Mutational analysis of a minibinder against a DUF1829 domain-containing protein

The target, a DUF1829 domain-containing protein, is modelled with this sequence: MLAVNDLFYLASPMVSSLFLEDVVAWLDENGIRYTPNVKFTGKSGYDHLFDFVIPKSKKRPERILQAINRPSRDEAGATAFAWIDTREVRASDSRAYALPNDSERLVSSSVMDALNSYEVYPILWSKRQEAVEELVV

The starting design, a 67-residue minibinder, has this sequence: SLPEFAERFLDEERVSPEDREVFRNFLSVLVDNHRAAGGTRADAERQLSSLSFARSLLAIAKDFRAN

Folding the sequences together gives this model.
């Protein structure tokens, strides 16, 4: 017999929570330091919520990392807006990364091109280990 | 309401149907992200109904569609 709490859990945004849990586990496993759920008020006055901010170190600038569980051109565009609106109020060397989830299907070239065009540099989830050195420092 | 504000803004700016579609899609994603982060509907409507925000979002929507 299902408990009422189990039903509410299944009806909530479980999918986005599961991918974010995988990303957190990966960050922790690799010793990458981060602050989760960071709010920045952009140039437009809108409060943008970012999944992770990796602090500036001696070797690397501040890095903002957004997980994209279901990559699409709309998600890429909205992420690009959030970065463009936020970068105006961050250090000039701050960088943005997207972490598109390609575990269930390929991420189209149009999505990758959109992210790159707006300097939200994509790290495919399947290739995440290639990015560890950039994020751990 | 947010839909009423957004449609009035787009009408007043004489935005093309194609650019309206991109604007609405971006707005929808931003609303969804706001709720996923635990934000209230009232907070989202307040922030997303400003002219400064709407103009910024429109500029990006036009640039995004042109590319």
């Amino acid at each position: 017999m299902l408990a009422v709490n189990d039903l509410f859990y299944l009806a909530s945004p479980m999918v986005s929570s599961l991918f974010l849990e995988d990303v957190v586990a990966w960050l922790d496993e690799n010793g990458i330091r981060y602050t989760p759920n960071v709010k920045f008020t952009g140039k437009s006055g809108y409060d943008h919520l970012f999944d992770f901010v990796i602090p500036k170190s001696k070797k690397r600038p501040e890095r903002i990392l957004q997980a994209i569980n279901r990559p699409s051109r709309d998600e890429a565009g909205a992420t690009a807006f959030a970065w463009i609106d936020t970068r105006e109020v961050r250090a000039s060397d701050s960088r943005a990364y997207a972490l598109p989830n390609d575990s269930e299907r390929l991420v189209s070239s149009s999505v990758m091109d959109a992210l790159n065009s707006y300097e939200v540099y994509p790290i495919l989830w399947s290739k995440r280990q290639e990015a560890v050195e950039e994020l751990v420092v | 309401s947010l839909p009423e504000f957004a449609e009035r803004f787009l009408d007043e700016e004489r935005v093309s149907p194609e650019d309206r579609e991109v604007f609405r899609n971006f707005l929808s994603v931003l609303v969804d992200n706001h709720r996923a982060a635990g934000g209230t509907r009232a907070d989202a409507e307040r922030q997303l109904s400003s002219l400064s925000f709407a103009r910024s979002l429109l500029a990006i929507a036009k640039d995004f569609r042109a590319n």

All effects on binding described here, like the structures behind them, are computed predictions and not laboratory measurements.

With the starting design as the parent, the mutation L57V is predicted to be harmful. Leu57, in helix 4 of the binder, rests against target Phe81. The variant cannot be placed on the target with confidence, so its contacts are unknown, but the shorter valine may reach that ring less well.

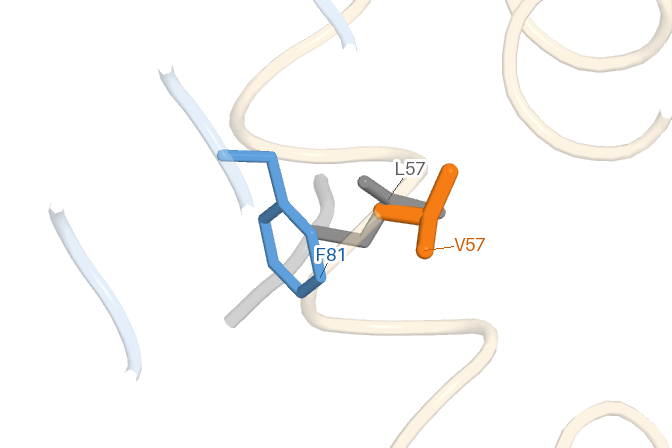
L57V beside target Phe81, with the old side chain in gray, the new one in orange and the target in blue. These views use one predicted model apiece and draw its polar contacts as dashes; the text follows the consensus of the predictions, so the two can differ.

Predicted affinity falls with F64I. In the parent, Phe64 of helix 4 lies against target Arg73, Gly77 and Ala114, and its backbone hydrogen bonds to target Tyr118. No reliable complex emerges for the variant. Glycine leaves a flat patch on a helix, which a broad ring plausibly covers better than a branched side chain.

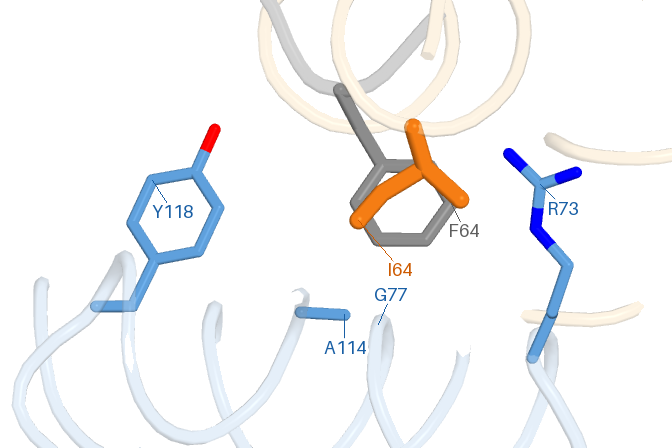
F64I with target Arg73, Gly77, Ala114 and Tyr118.

The D63N variant is inferior to the parent by the score. Binder Asp63, in helix 4, forms a hydrogen bond with target Tyr118, whereas the binding mode with asparagine is uncertain. The two side chains are nearly the same size, which suggests that the carboxylate matters, perhaps as a stronger acceptor for the tyrosine hydroxyl.

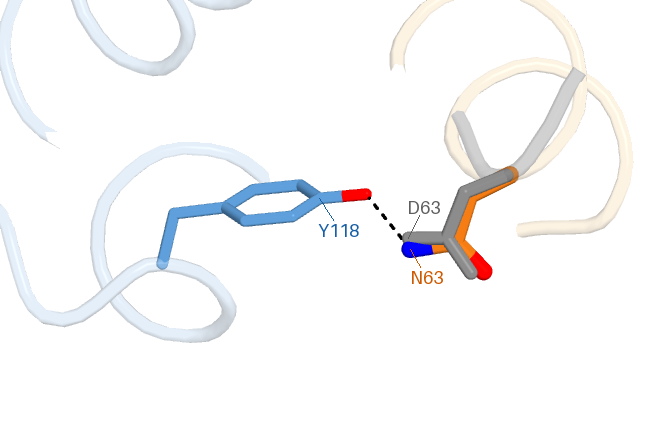
D63N beside target Tyr118.

For I60K, the predicted effect is strongly negative. Ile60 in binder helix 4 meets the nonpolar side chains of target Phe81 and Ile84. The variant has no dependable placement, but a likely explanation is the cost of burying lysine's charge against this hydrophobic surface.

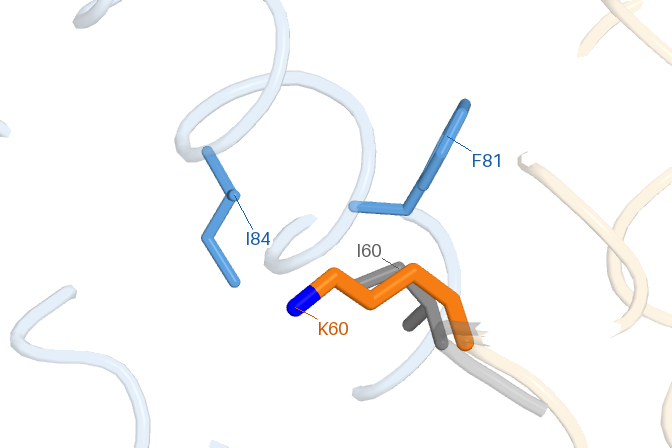
I60K with target Phe81 and Ile84.

F53M is predicted to be harmless but offers no advantage, so the parent stays. Phe53 of binder helix 4 touches target Tyr46 and Phe81, and methionine keeps only the Phe81 contact. The binder shifts, bringing its Asp43 near the like charge of target Asp47, while its Phe64 gains contacts with target Ala76 and Ala80 and loses the backbone hydrogen bond to Tyr118. These changes may roughly cancel.

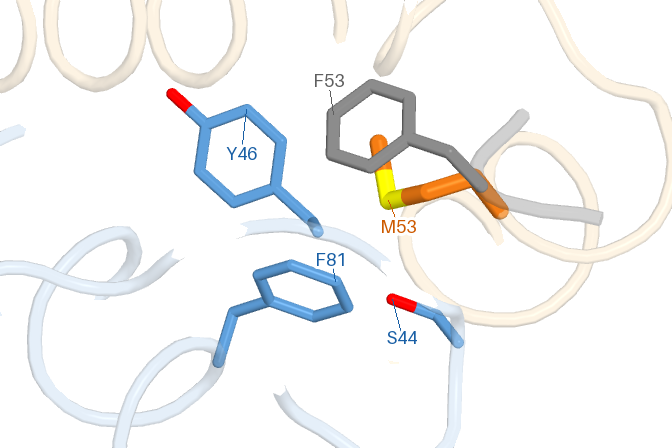
F53M with target Ser44, Tyr46 and Phe81.

With F64L, the modelled interface deteriorates. The binder gives up the ring that covers target Arg73, Gly77 and Ala114, and its position becomes uncertain. Leucine is hydrophobic and lacks isoleucine's branch next to the backbone, so the shared shortcoming seems to be the absence of a large, flat surface.

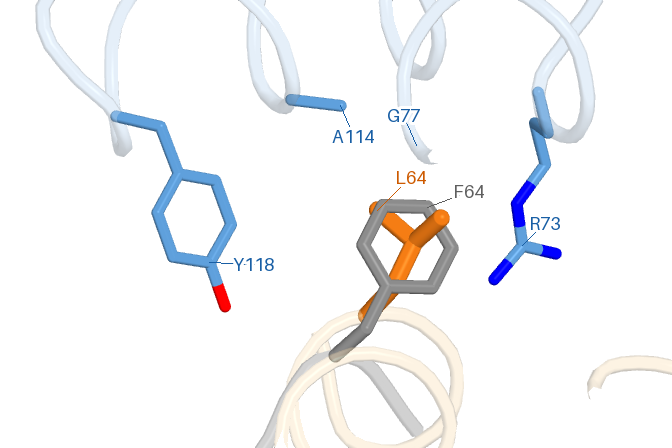
F64L with target Arg73, Gly77, Ala114 and Tyr118.

L48Y has a negative predicted effect. Leu48 sits in binder helix 3 against target Tyr46. Although two tyrosines could in principle stack, the variant yields no trustworthy bound structure, and the larger, more rigid side chain may simply not fit.

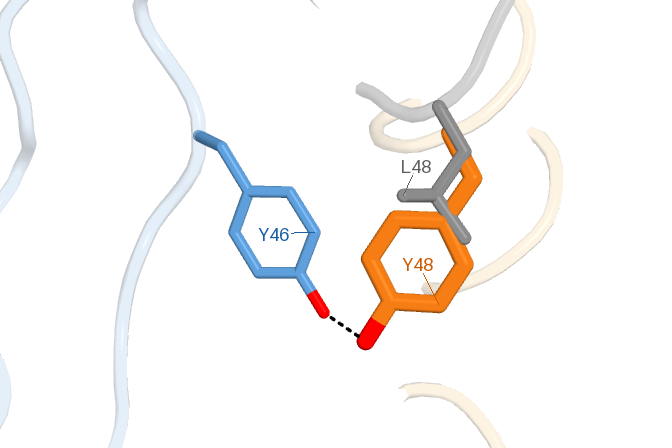
L48Y beside target Tyr46.

The mutation F64H is predicted to be harmful. Histidine offers a ring in place of the one that binder Phe64 lays over target Arg73, Gly77 and Ala114, but it is smaller and more polar. Its contacts cannot be assigned reliably. Taken with the isoleucine and leucine variants, this suggests that the site favors both the shape and the hydrophobicity of phenylalanine.

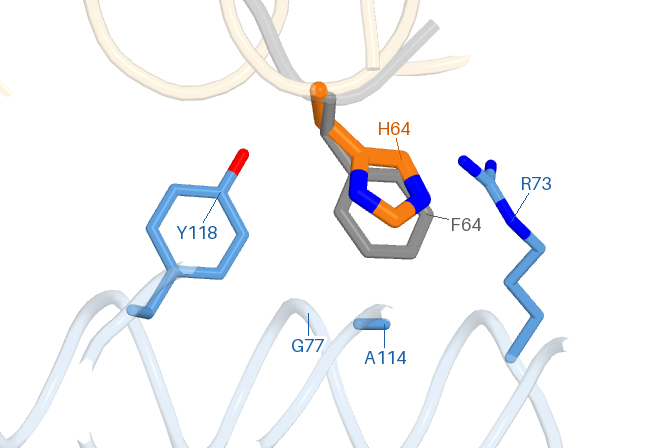
F64H with target Arg73, Gly77, Ala114 and Tyr118.

Q47N leaves predicted affinity about the same and is not retained. Gln47 in binder helix 3 contacts target Tyr46 and Asp47, hydrogen bonding to both the backbone and the side chain of the latter. The shorter asparagine keeps only the Tyr46 contact. The lost bonds apparently add little, perhaps because water can replace them.

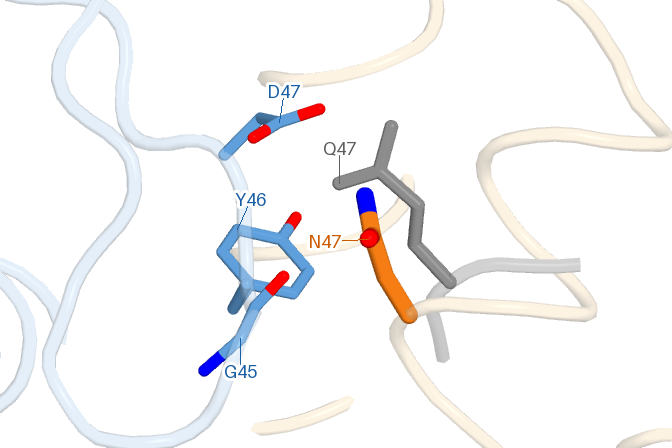
Q47N with target Gly45, Tyr46 and Asp47.

With I60F, predicted affinity rises sharply, and this variant becomes the parent. Where binder Ile60 touches target Phe81 and Ile84, phenylalanine spans target Gly77, Ala80, Phe81 and Tyr118. The ring probably fills the hollow left by the small glycine and alanine while meeting aromatic neighbours. Elsewhere, binder Phe26 gains contact with target Ala78 and binder Asn67 forms a hydrogen bond to target Tyr118, while binder Asn25 loses touch with target Asp74.

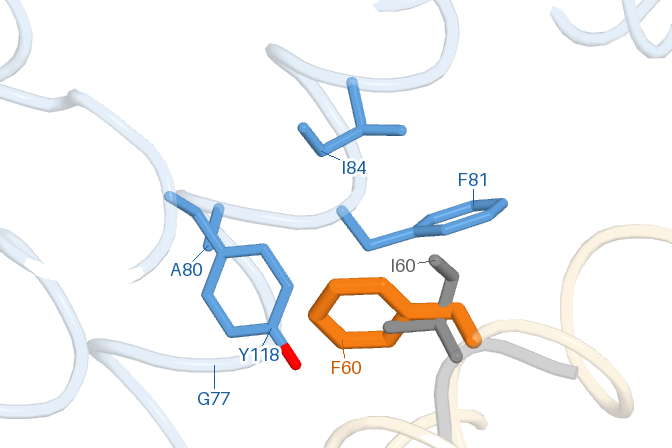
I60F with target Gly77, Ala80, Phe81, Ile84 and Tyr118.

The predicted effect of S52T is neutral, and the parent is unchanged. Ser52 in binder helix 4 hydrogen bonds to the backbone of target Ser44, a loop residue. Threonine instead leans against Ser44, and binder Asn25 regains its contact with target Asp74. The added packing may make up for the missing bond.

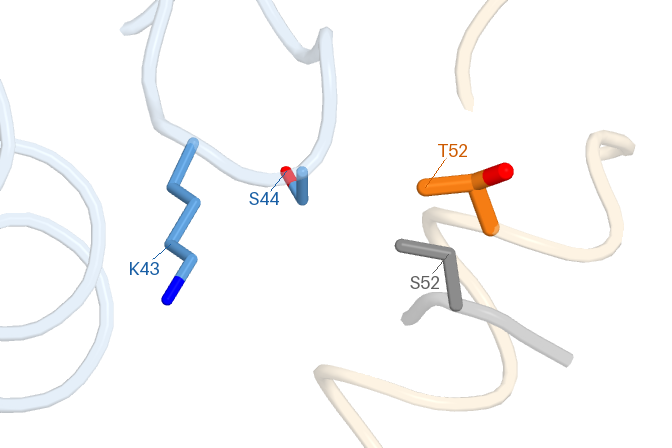
S52T with target Lys43 and Ser44.

L57A causes the modelled interface to deteriorate. Binder Leu57 is in steady contact with target Phe81, whereas alanine only grazes the ring, and binder Phe26 also loses its contact with target Asp74. As with valine, the result suggests that position 57 needs enough length to reach Phe81.

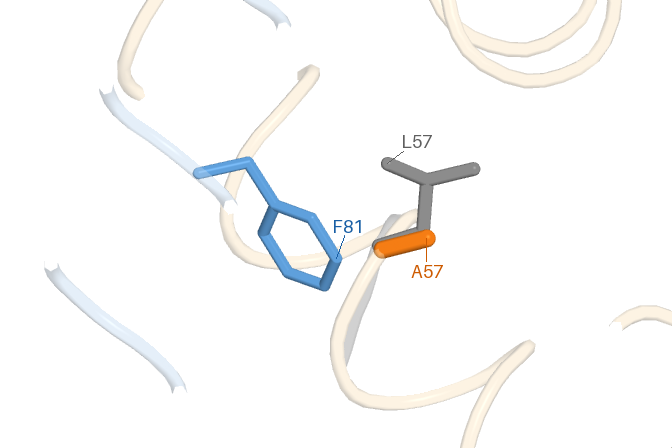
L57A beside target Phe81.

The L48A variant is superior by the score and becomes the parent, with I60F retained. Alanine still contacts target Tyr46, as leucine does. In binder helix 2, Leu30 now reaches target Ala78, and His34 both touches target Leu49 and hydrogen bonds to the backbone of target Asp47. Binder Phe64 loses a backbone hydrogen bond to target Arg73. A smaller residue at position 48 may let helix 2 settle closer, a reading consistent with the penalty for tyrosine.

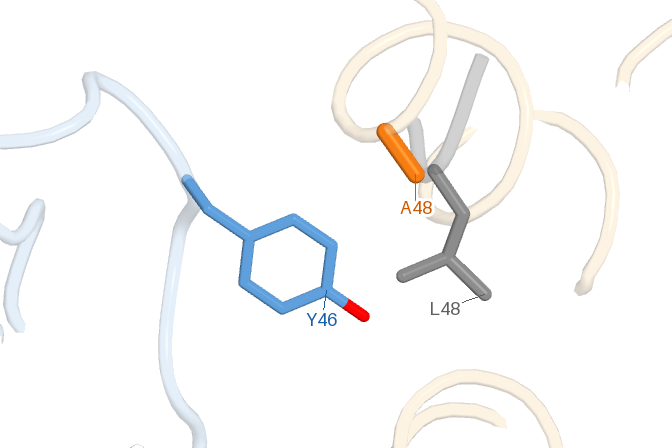
L48A beside target Tyr46.

D32R makes essentially no difference to predicted affinity and is not carried forward. Asp32 in binder helix 2 has no consistent partner on the target. Arginine forms a salt bridge with target Glu75, and binder His34 adds a hydrogen bond to target Tyr46. The attraction may be offset by the cost of desolvating the charges and ordering a flexible side chain.

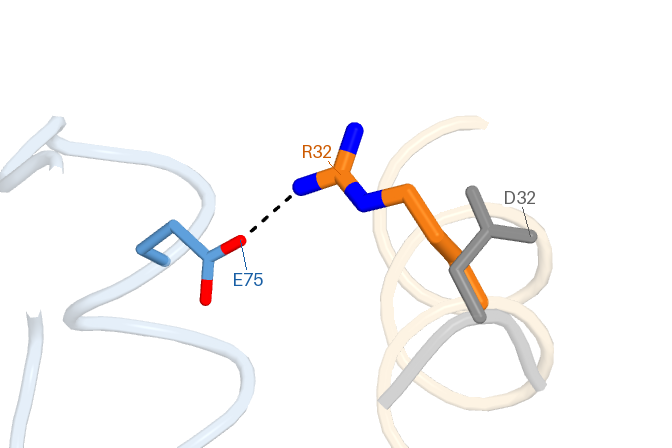
D32R beside target Glu75.

By the score, A37L is about level with the parent, which is kept. Ala37 in binder helix 2 touches target Leu49. Leucine preserves that contact, reaches target Phe50 and makes a backbone hydrogen bond to target Asn37. Binder Asn25 gains a hydrogen bond to target Asp74, and binder Asn33 exchanges its bond to target Glu75 for one to the Leu49 backbone. The contacts do not explain why no benefit follows.

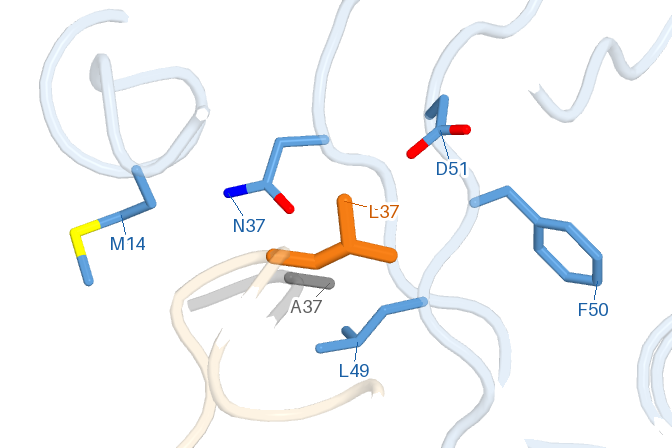
A37L with target Met14, Asn37, Leu49, Phe50 and Asp51.

F26L is predicted to be helpful and joins I60F and L48A in the parent. Phe26 in binder helix 2 lies across target Asp74, Gly77 and Ala78, while leucine touches only Gly77. Binder His34 gains a hydrogen bond to target Tyr46, and binder Phe64 recovers its backbone bond to target Arg73 but loses contact with Ala114. The reduced packing at position 26 does not itself explain the gain, although a smaller side chain may let the rest of the binder sit more comfortably.

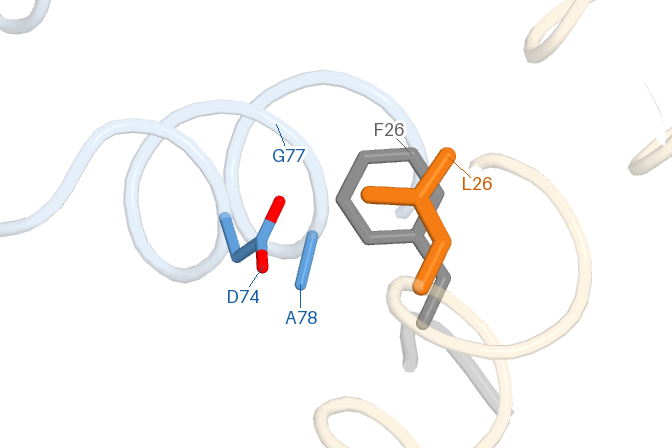
F26L with target Asp74, Gly77 and Ala78.

With F53D, predicted affinity falls steeply, and the parent stands. Binder Phe53 here nestles against target Ser44, Tyr46 and Phe81, whereas aspartate makes only a hydrogen bond between its backbone and that of Ser44. Binder Ala48 also loses target Tyr46, and binder Phe60 loses the contact it has with target Ile84 in this parent. Since methionine is tolerated in the starting design, the likely problem is a short, charged side chain where nonpolar bulk is needed.

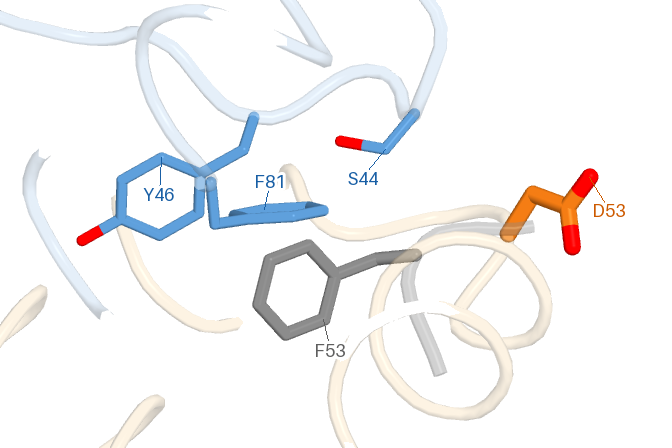
F53D with target Ser44, Tyr46 and Phe81.

The best design in the series combines F26L, L48A and I60F. It is far superior to the starting design by the score, and its interface is predicted with confidence.

Its sequence is: SLPEFAERFLDEERVSPEDREVFRNLLSVLVDNHRAAGGTRADAERQASSLSFARSLLAFAKDFRAN

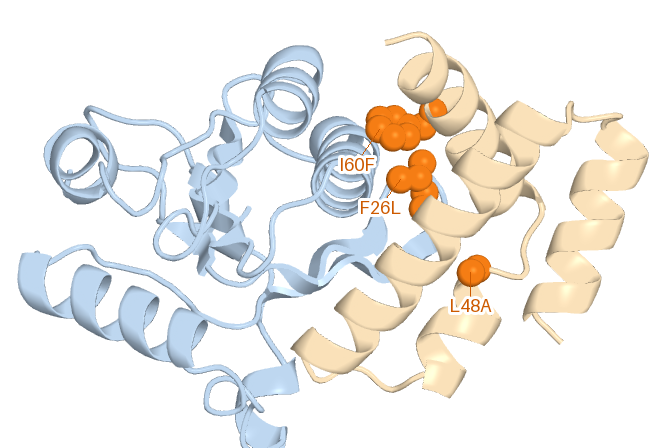
The whole final complex, with the target in pale blue, the binder in pale orange and the side chains changed by F26L, L48A and I60F as orange spheres.

For this target, the predictions favor a binder that surrounds target Phe81 with mostly nonpolar side chains, drawn chiefly from binder helix 4. Binder position 60 does best with phenylalanine, which extends over target Gly77 and Ala80 to Tyr118. Position 53 calls for a sizeable hydrophobic residue such as phenylalanine or methionine, and position 57 for the reach of leucine. Near the binder's C-terminus, phenylalanine is preferred to isoleucine, leucine or histidine at position 64, and aspartate to asparagine at position 63, where it bonds to target Tyr118.

Beside this core, the predictions favor less bulk, with alanine at binder position 48 against target Tyr46 and leucine at position 26 against target Gly77. Binder Asn33 and His34 supply hydrogen bonds in the final model, though no variant tests them directly. The substitutions tried at binder positions 32, 37, 47 and 52 matter little, so an extra contact or salt bridge need not raise predicted affinity. The changes to avoid are a bulky ring at position 48, a shortened side chain at 57, loss of the Phe64 ring or Asp63 carboxylate and, above all, charge in the hydrophobic centre, as with aspartate at 53 or lysine at 60.